Substitutions in a nanobody directed at an Arenicella PqqD family protein

The surface that this nanobody covers on its target, a PqqD family protein from Arenicella, consists of two helical stretches and the loop between them. The helices present largely aliphatic side chains, whereas the loop is polar.

The target sequence is: MDTSKRYQQAPDCLLEDMDGDLLLYNPATATTLQLNGPSAIIWQLLNEQHSVAEIIAALQEAYPDQAAQIETDVLQAVSDFVAQSVIEVVPPEAVTSG

The starting nanobody sequence is: QVQLQESGGGLVQAGGSLRLSCAASGNTFGINSLGWYRQAPGKEREFVAAISNYDILFYADSVKGRFTISRDNAKNTVYLQMNSLKPEDTAVYYCASGNGDYWGQGTQVTVSS

All structures and changes in binding described here are predictions, not measurements. Residues are numbered sequentially along each chain, without an antibody numbering scheme.

In the starting complex, CDR2 covers the helices. Its Y54 rests on target I41, its I56 on target L45, A58, L59 and Y63, and its F58 on target L45, H50, I55 and A58. In CDR1, N32 meets target Q44. At the loop, framework Y37 and the backbone of CDR3 G98 hydrogen-bond to target Q49, while framework F47 lies against target H50. Each variant is built on and compared with the best design so far, called the reference.

For G100R, in CDR3, the computed binding is weaker. The glycine only grazes target Q49, and the arginine variant cannot be placed on the target with confidence, so no contacts are available to explain the loss. The starting design remains the reference.

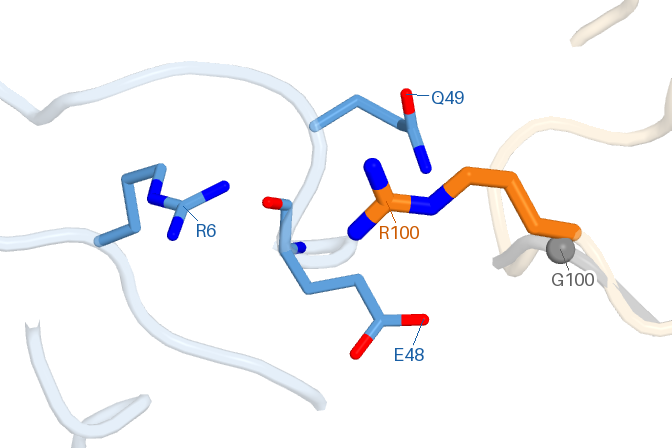
G100R is overlaid on the earlier pose near target R6, E48 and Q49, with the old side chain gray, the new one orange and target residues blue. Here and below, any dashes link polar atoms that lie close in one sampled model; the discussion ignores those that don't recur across predictions.

Against the reference, S33N+N99L is predicted to be worse and is dropped. S33 in CDR1 originally brushes target N47, and N99 in CDR3 brushes target E48 and Q49. The variant has no reliable pose. Leucine may suit this polar loop poorly, but the two effects cannot be separated.

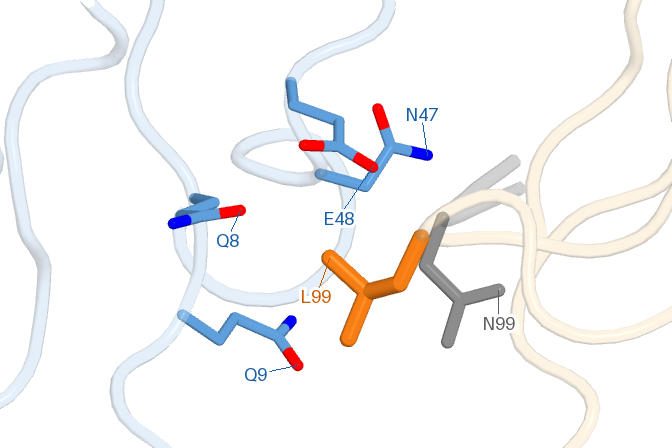
N99L is overlaid on the earlier pose beside target Q8, Q9, N47 and E48.

The nanobody with S52R, in CDR2, is a weaker predicted binder and is set aside. The serine makes marginal contact with target L45, and the arginine leaves the placement uncertain. A charge beside that leucine is plausibly unfavorable.

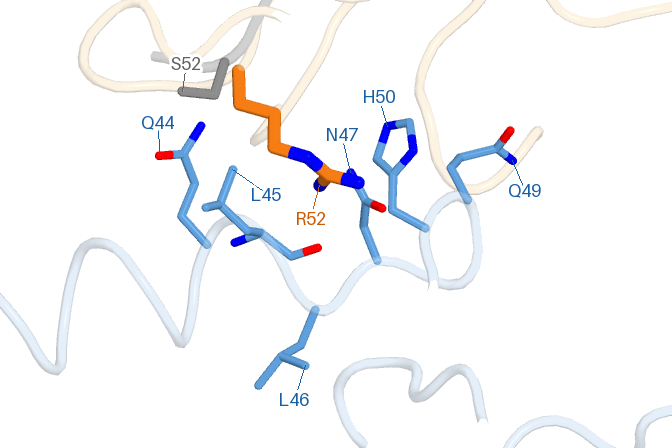
S52R is superimposed on the earlier pose, with target Q44, L45, N47 and H50 among the residues drawn.

The predicted outcome of G30R+A50D is a gain in binding. Position 30 in CDR1 has no persistent target contact before or after, and position 50 in CDR2 only skims target H50 as either alanine or aspartate. A carboxylate could complement the histidine, but the contacts do not establish why the pair helps. This variant becomes the reference.

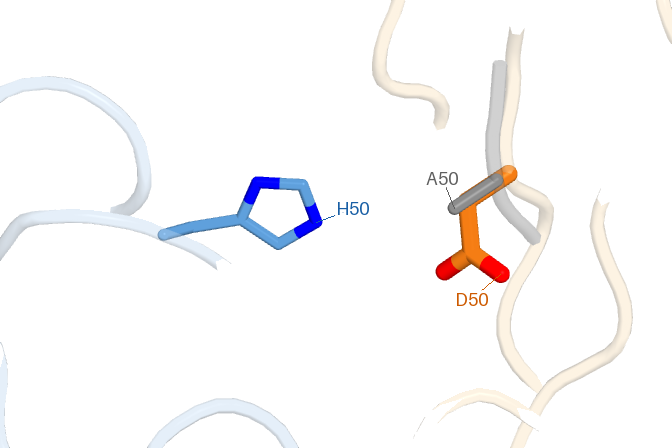
Binder A50D is shown beside target H50.

Computed binding for F58R, in CDR2, is far weaker. The phenylalanine sits among target L45, H50, I55 and A58, whereas the arginine variant finds no dependable position. This mostly nonpolar patch probably cannot compensate for stripping water from a charged group, and the binder keeps F58.

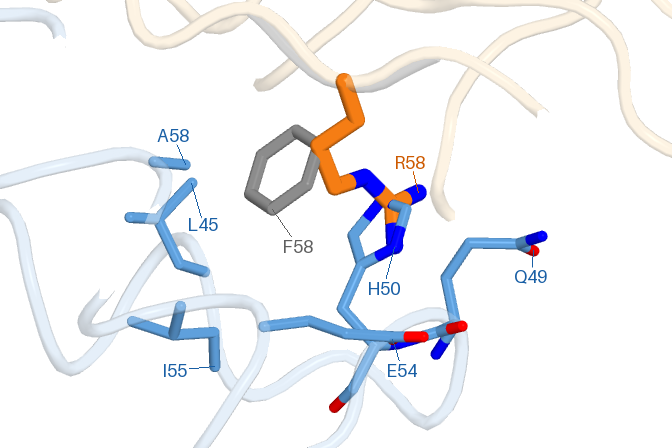
F58R is overlaid on the earlier pose among target L45, H50, I55 and A58.

Relative to the reference that now carries G30R+A50D, G100R is predicted to be better, and it is retained. Where the glycine has no lasting contact, the arginine lies against target E48 and Q49, forming a salt bridge with the former and a hydrogen bond with the latter. Binder F47 also gains contact with target Q49, and binder D50 a hydrogen bond to target H50. Since the same substitution loses in the starting design, its value seems to depend on the background, perhaps through how the nanobody sits against the loop.

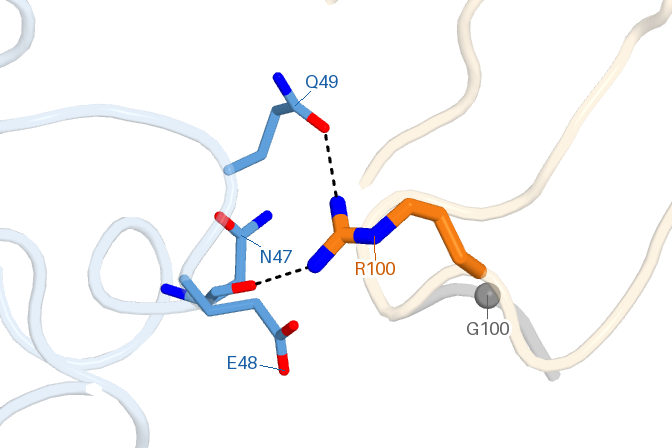
G100R is shown with target N47, E48 and Q49.

The nanobody with F58K is expected to bind far more weakly and is discarded. The ring it replaces contacts target L45, H50, E54, I55 and A58, and no convincing complex emerges with lysine. The nearby target E54 apparently does not make a positive charge an adequate replacement for this packing.

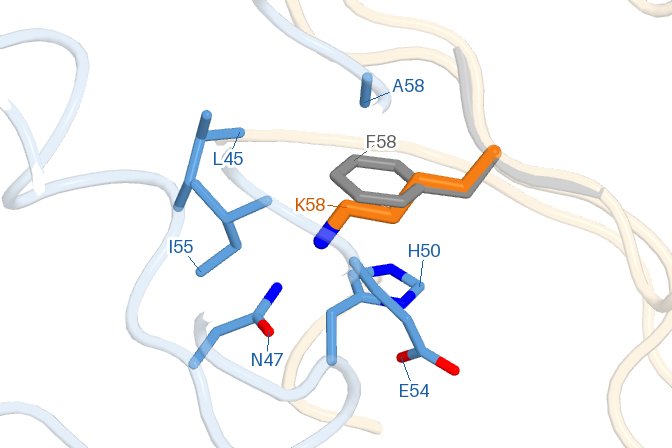
F58K is laid onto the earlier pose near target L45, H50, E54, I55 and A58.

The modelled outcome of D50Y+F58D is a large loss of binding, so the reference stands. The pair replaces both the aspartate bonded to target H50 and the ring lying across the helices, and the resulting pose is unresolved. Either bulk at binder position 50 or charge at 58 could be responsible.

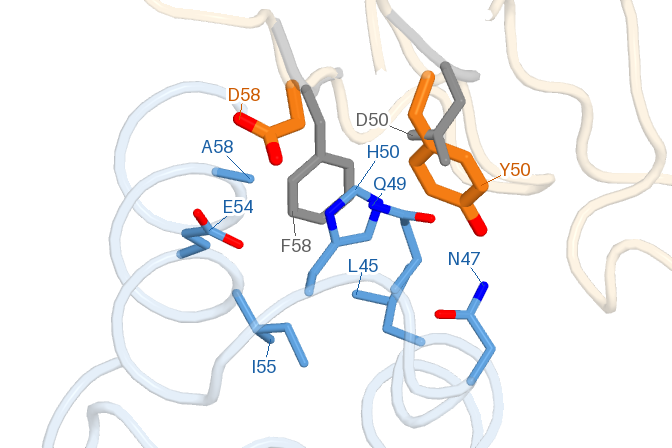
D50Y+F58D is overlaid on the earlier pose around target L45, H50, E54, I55 and A58.

For S52W, the computed binding is tighter, and the substitution is carried forward. The serine scarcely reaches target L45, but the tryptophan spreads over target Q44, L45 and N47. The backbone of binder G98 gains a hydrogen bond to target N47, while binder N32 loses its packing against target Q44. Given the earlier result with arginine, the benefit probably comes from a broad, uncharged ring and not from size alone.

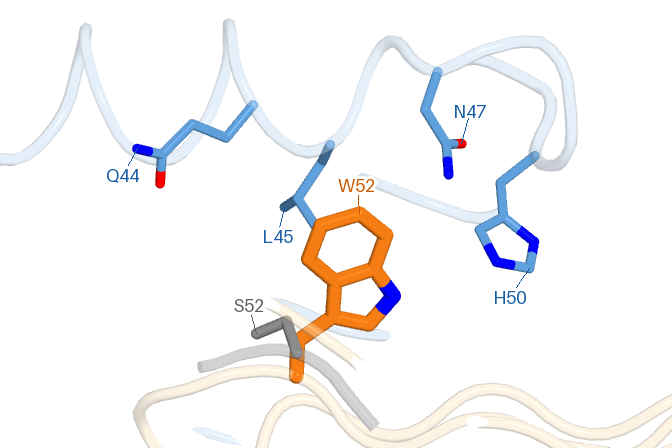
S52W is shown with target Q44, L45, N47 and H50.

Compared with the reference, R30Y+F58L is predicted to be far worse and is not kept. Binder R30 lightly touches target L15, and the tyrosine has no stable contact. The leucine still meets target H50 and A58 but gives up target L45, E54 and I55. That reduced coverage is a likely contributor, although this pair does not isolate it.

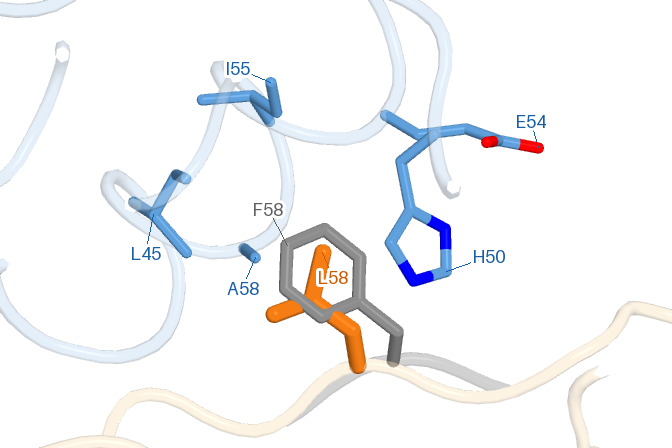
F58L is shown among target L45, H50, E54, I55 and A58.

The nanobody with R30S+Y54A is a stronger predicted binder and becomes the reference. Neither new side chain contacts the target steadily, so the light touch on target L15 and the packing on target I41 both disappear. Binder W52 also loses its packing against target N47, and binder I56 against target L45, while binder N32 gains a hydrogen bond to target Q44. Smaller side chains may let the CDRs settle differently, but the contacts do not clearly account for the gain.

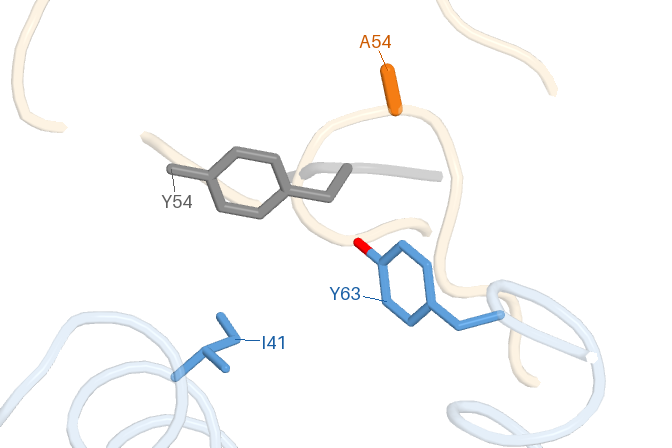
Y54A is shown with target I41 and Y63.

The predicted outcome of F58Y is a large loss of binding, and phenylalanine stays. Tyrosine adds only a hydroxyl, yet the variant can no longer be positioned reliably. The site formed by target L45, H50, E54, I55 and A58 may offer neither room nor a suitable partner for a polar group at the ring's tip.

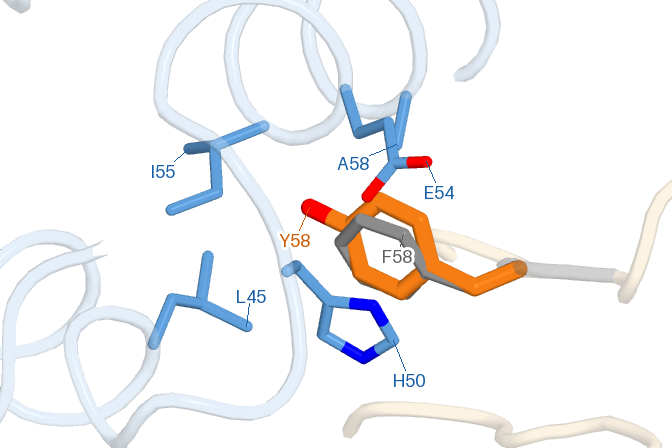
F58Y is superimposed on the earlier pose among target L45, H50, E54, I55 and A58.

Computed binding for N99F is far weaker, and the variant is rejected. The CDR3 asparagine only grazes target N47, whereas the phenylalanine presses against target Q9 and Q44, and the hydrogen bond from binder N32 to target Q44 is lost. The ring appears to trade a useful polar interaction for less suitable packing against amides.

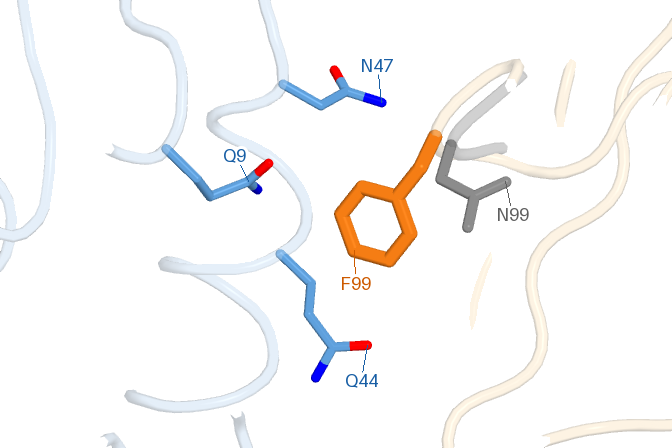
N99F is shown with target Q9, Q44 and N47.

Set against the reference, F29S+D50A is predicted to be far worse and is dropped. F29 in CDR1 has no regular target contact, binder D50 hydrogen-bonds to target H50, and the variant yields no trustworthy pose. Alanine cannot form that bond, but removing the phenylalanine could also disturb the shape of CDR1.

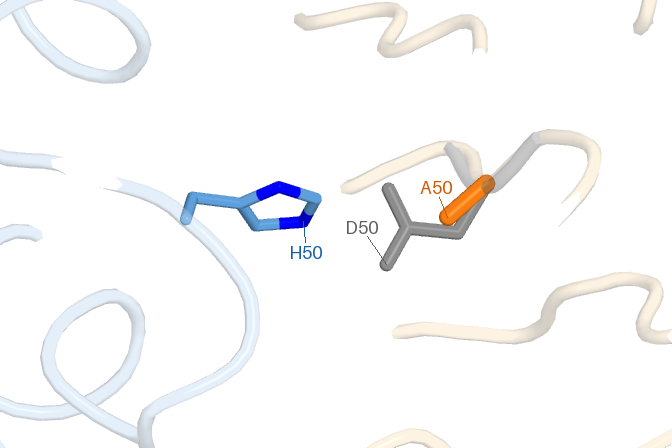
D50A is overlaid on the earlier pose beside target H50.

The nanobody with F58L alone is expected to bind more weakly, leaving the reference unchanged. Leucine keeps target H50, E54 and A58 but loses target L45 and I55, while binder W52 gains contact with target I41. Hydrophobicity alone thus seems insufficient without the reach and flat face of the ring.

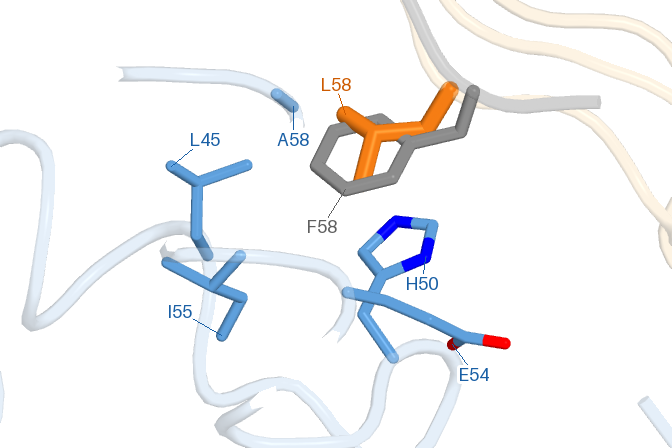
F58L is drawn with target L45, H50, E54, I55 and A58.

The modelled outcome of L57Y, in CDR2, is a loss of binding, and leucine is retained. Both side chains make only glancing contact with target A58, so the contacts leave this result unexplained.

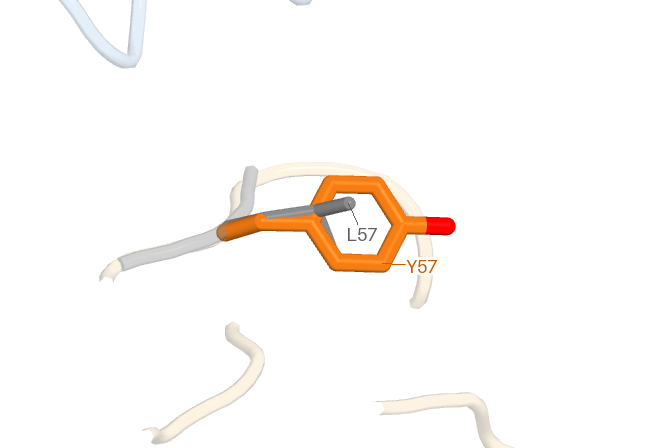
L57Y is shown with no target residue close enough to be drawn.

For D50E+I56K, the computed binding is far weaker, and neither substitution is adopted. In the reference, binder D50 bonds to target H50 and binder I56 rests on target A58, L59 and Y63. The variant's placement is uncertain. Lysine would bring charge to a nonpolar patch, and the longer glutamate could misalign the hydrogen bond, so either may contribute.

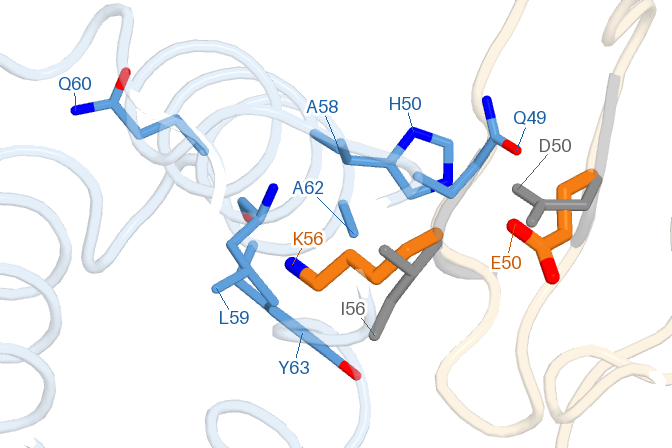
D50E+I56K is laid onto the earlier pose near target H50, A58, L59 and Y63.

The best design overall carries G30S+A50D+S52W+Y54A+G100R and is predicted to bind far better than the starting nanobody, with an interface modelled at moderate confidence.

Its sequence is: QVQLQESGGGLVQAGGSLRLSCAASGNTFSINSLGWYRQAPGKEREFVADIWNADILFYADSVKGRFTISRDNAKNTVYLQMNSLKPEDTAVYYCASGNRDYWGQGTQVTVSS

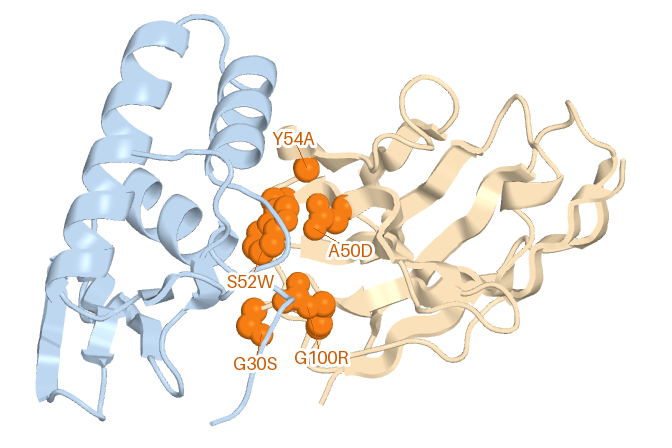
The whole final complex is shown with the target pale blue, the binder pale orange and the side chains that differ from the start as orange spheres.

Over the target's helices, the predictions favor well-fitted nonpolar side chains. The clearest preference is for phenylalanine at binder position 58, against target L45, H50, E54, I55 and A58. Beside it, tryptophan at binder position 52 covers target Q44 and L45, and isoleucine at 56 covers target A58, L59 and Y63.

Around this core, they favor polar partners. Binder R100 pairs with target E48 and bonds to the backbone of target N47, a benefit seen only after G30R+A50D, and binder D50 bonds to target H50. Further hydrogen bonds link binder N32, Y37, D55 and the G98 backbone to target Q44, Q49, Y63 and N47, respectively, while binder F47 lies against the loop. Small residues are favored jointly at binder positions 30 and 54, although these, like 50 and 56, are changed only in pairs. The predictions disfavor charge, a hydroxyl or a smaller side chain at binder position 58, arginine at 52, tyrosine at 57 and bulky hydrophobic residues at 99.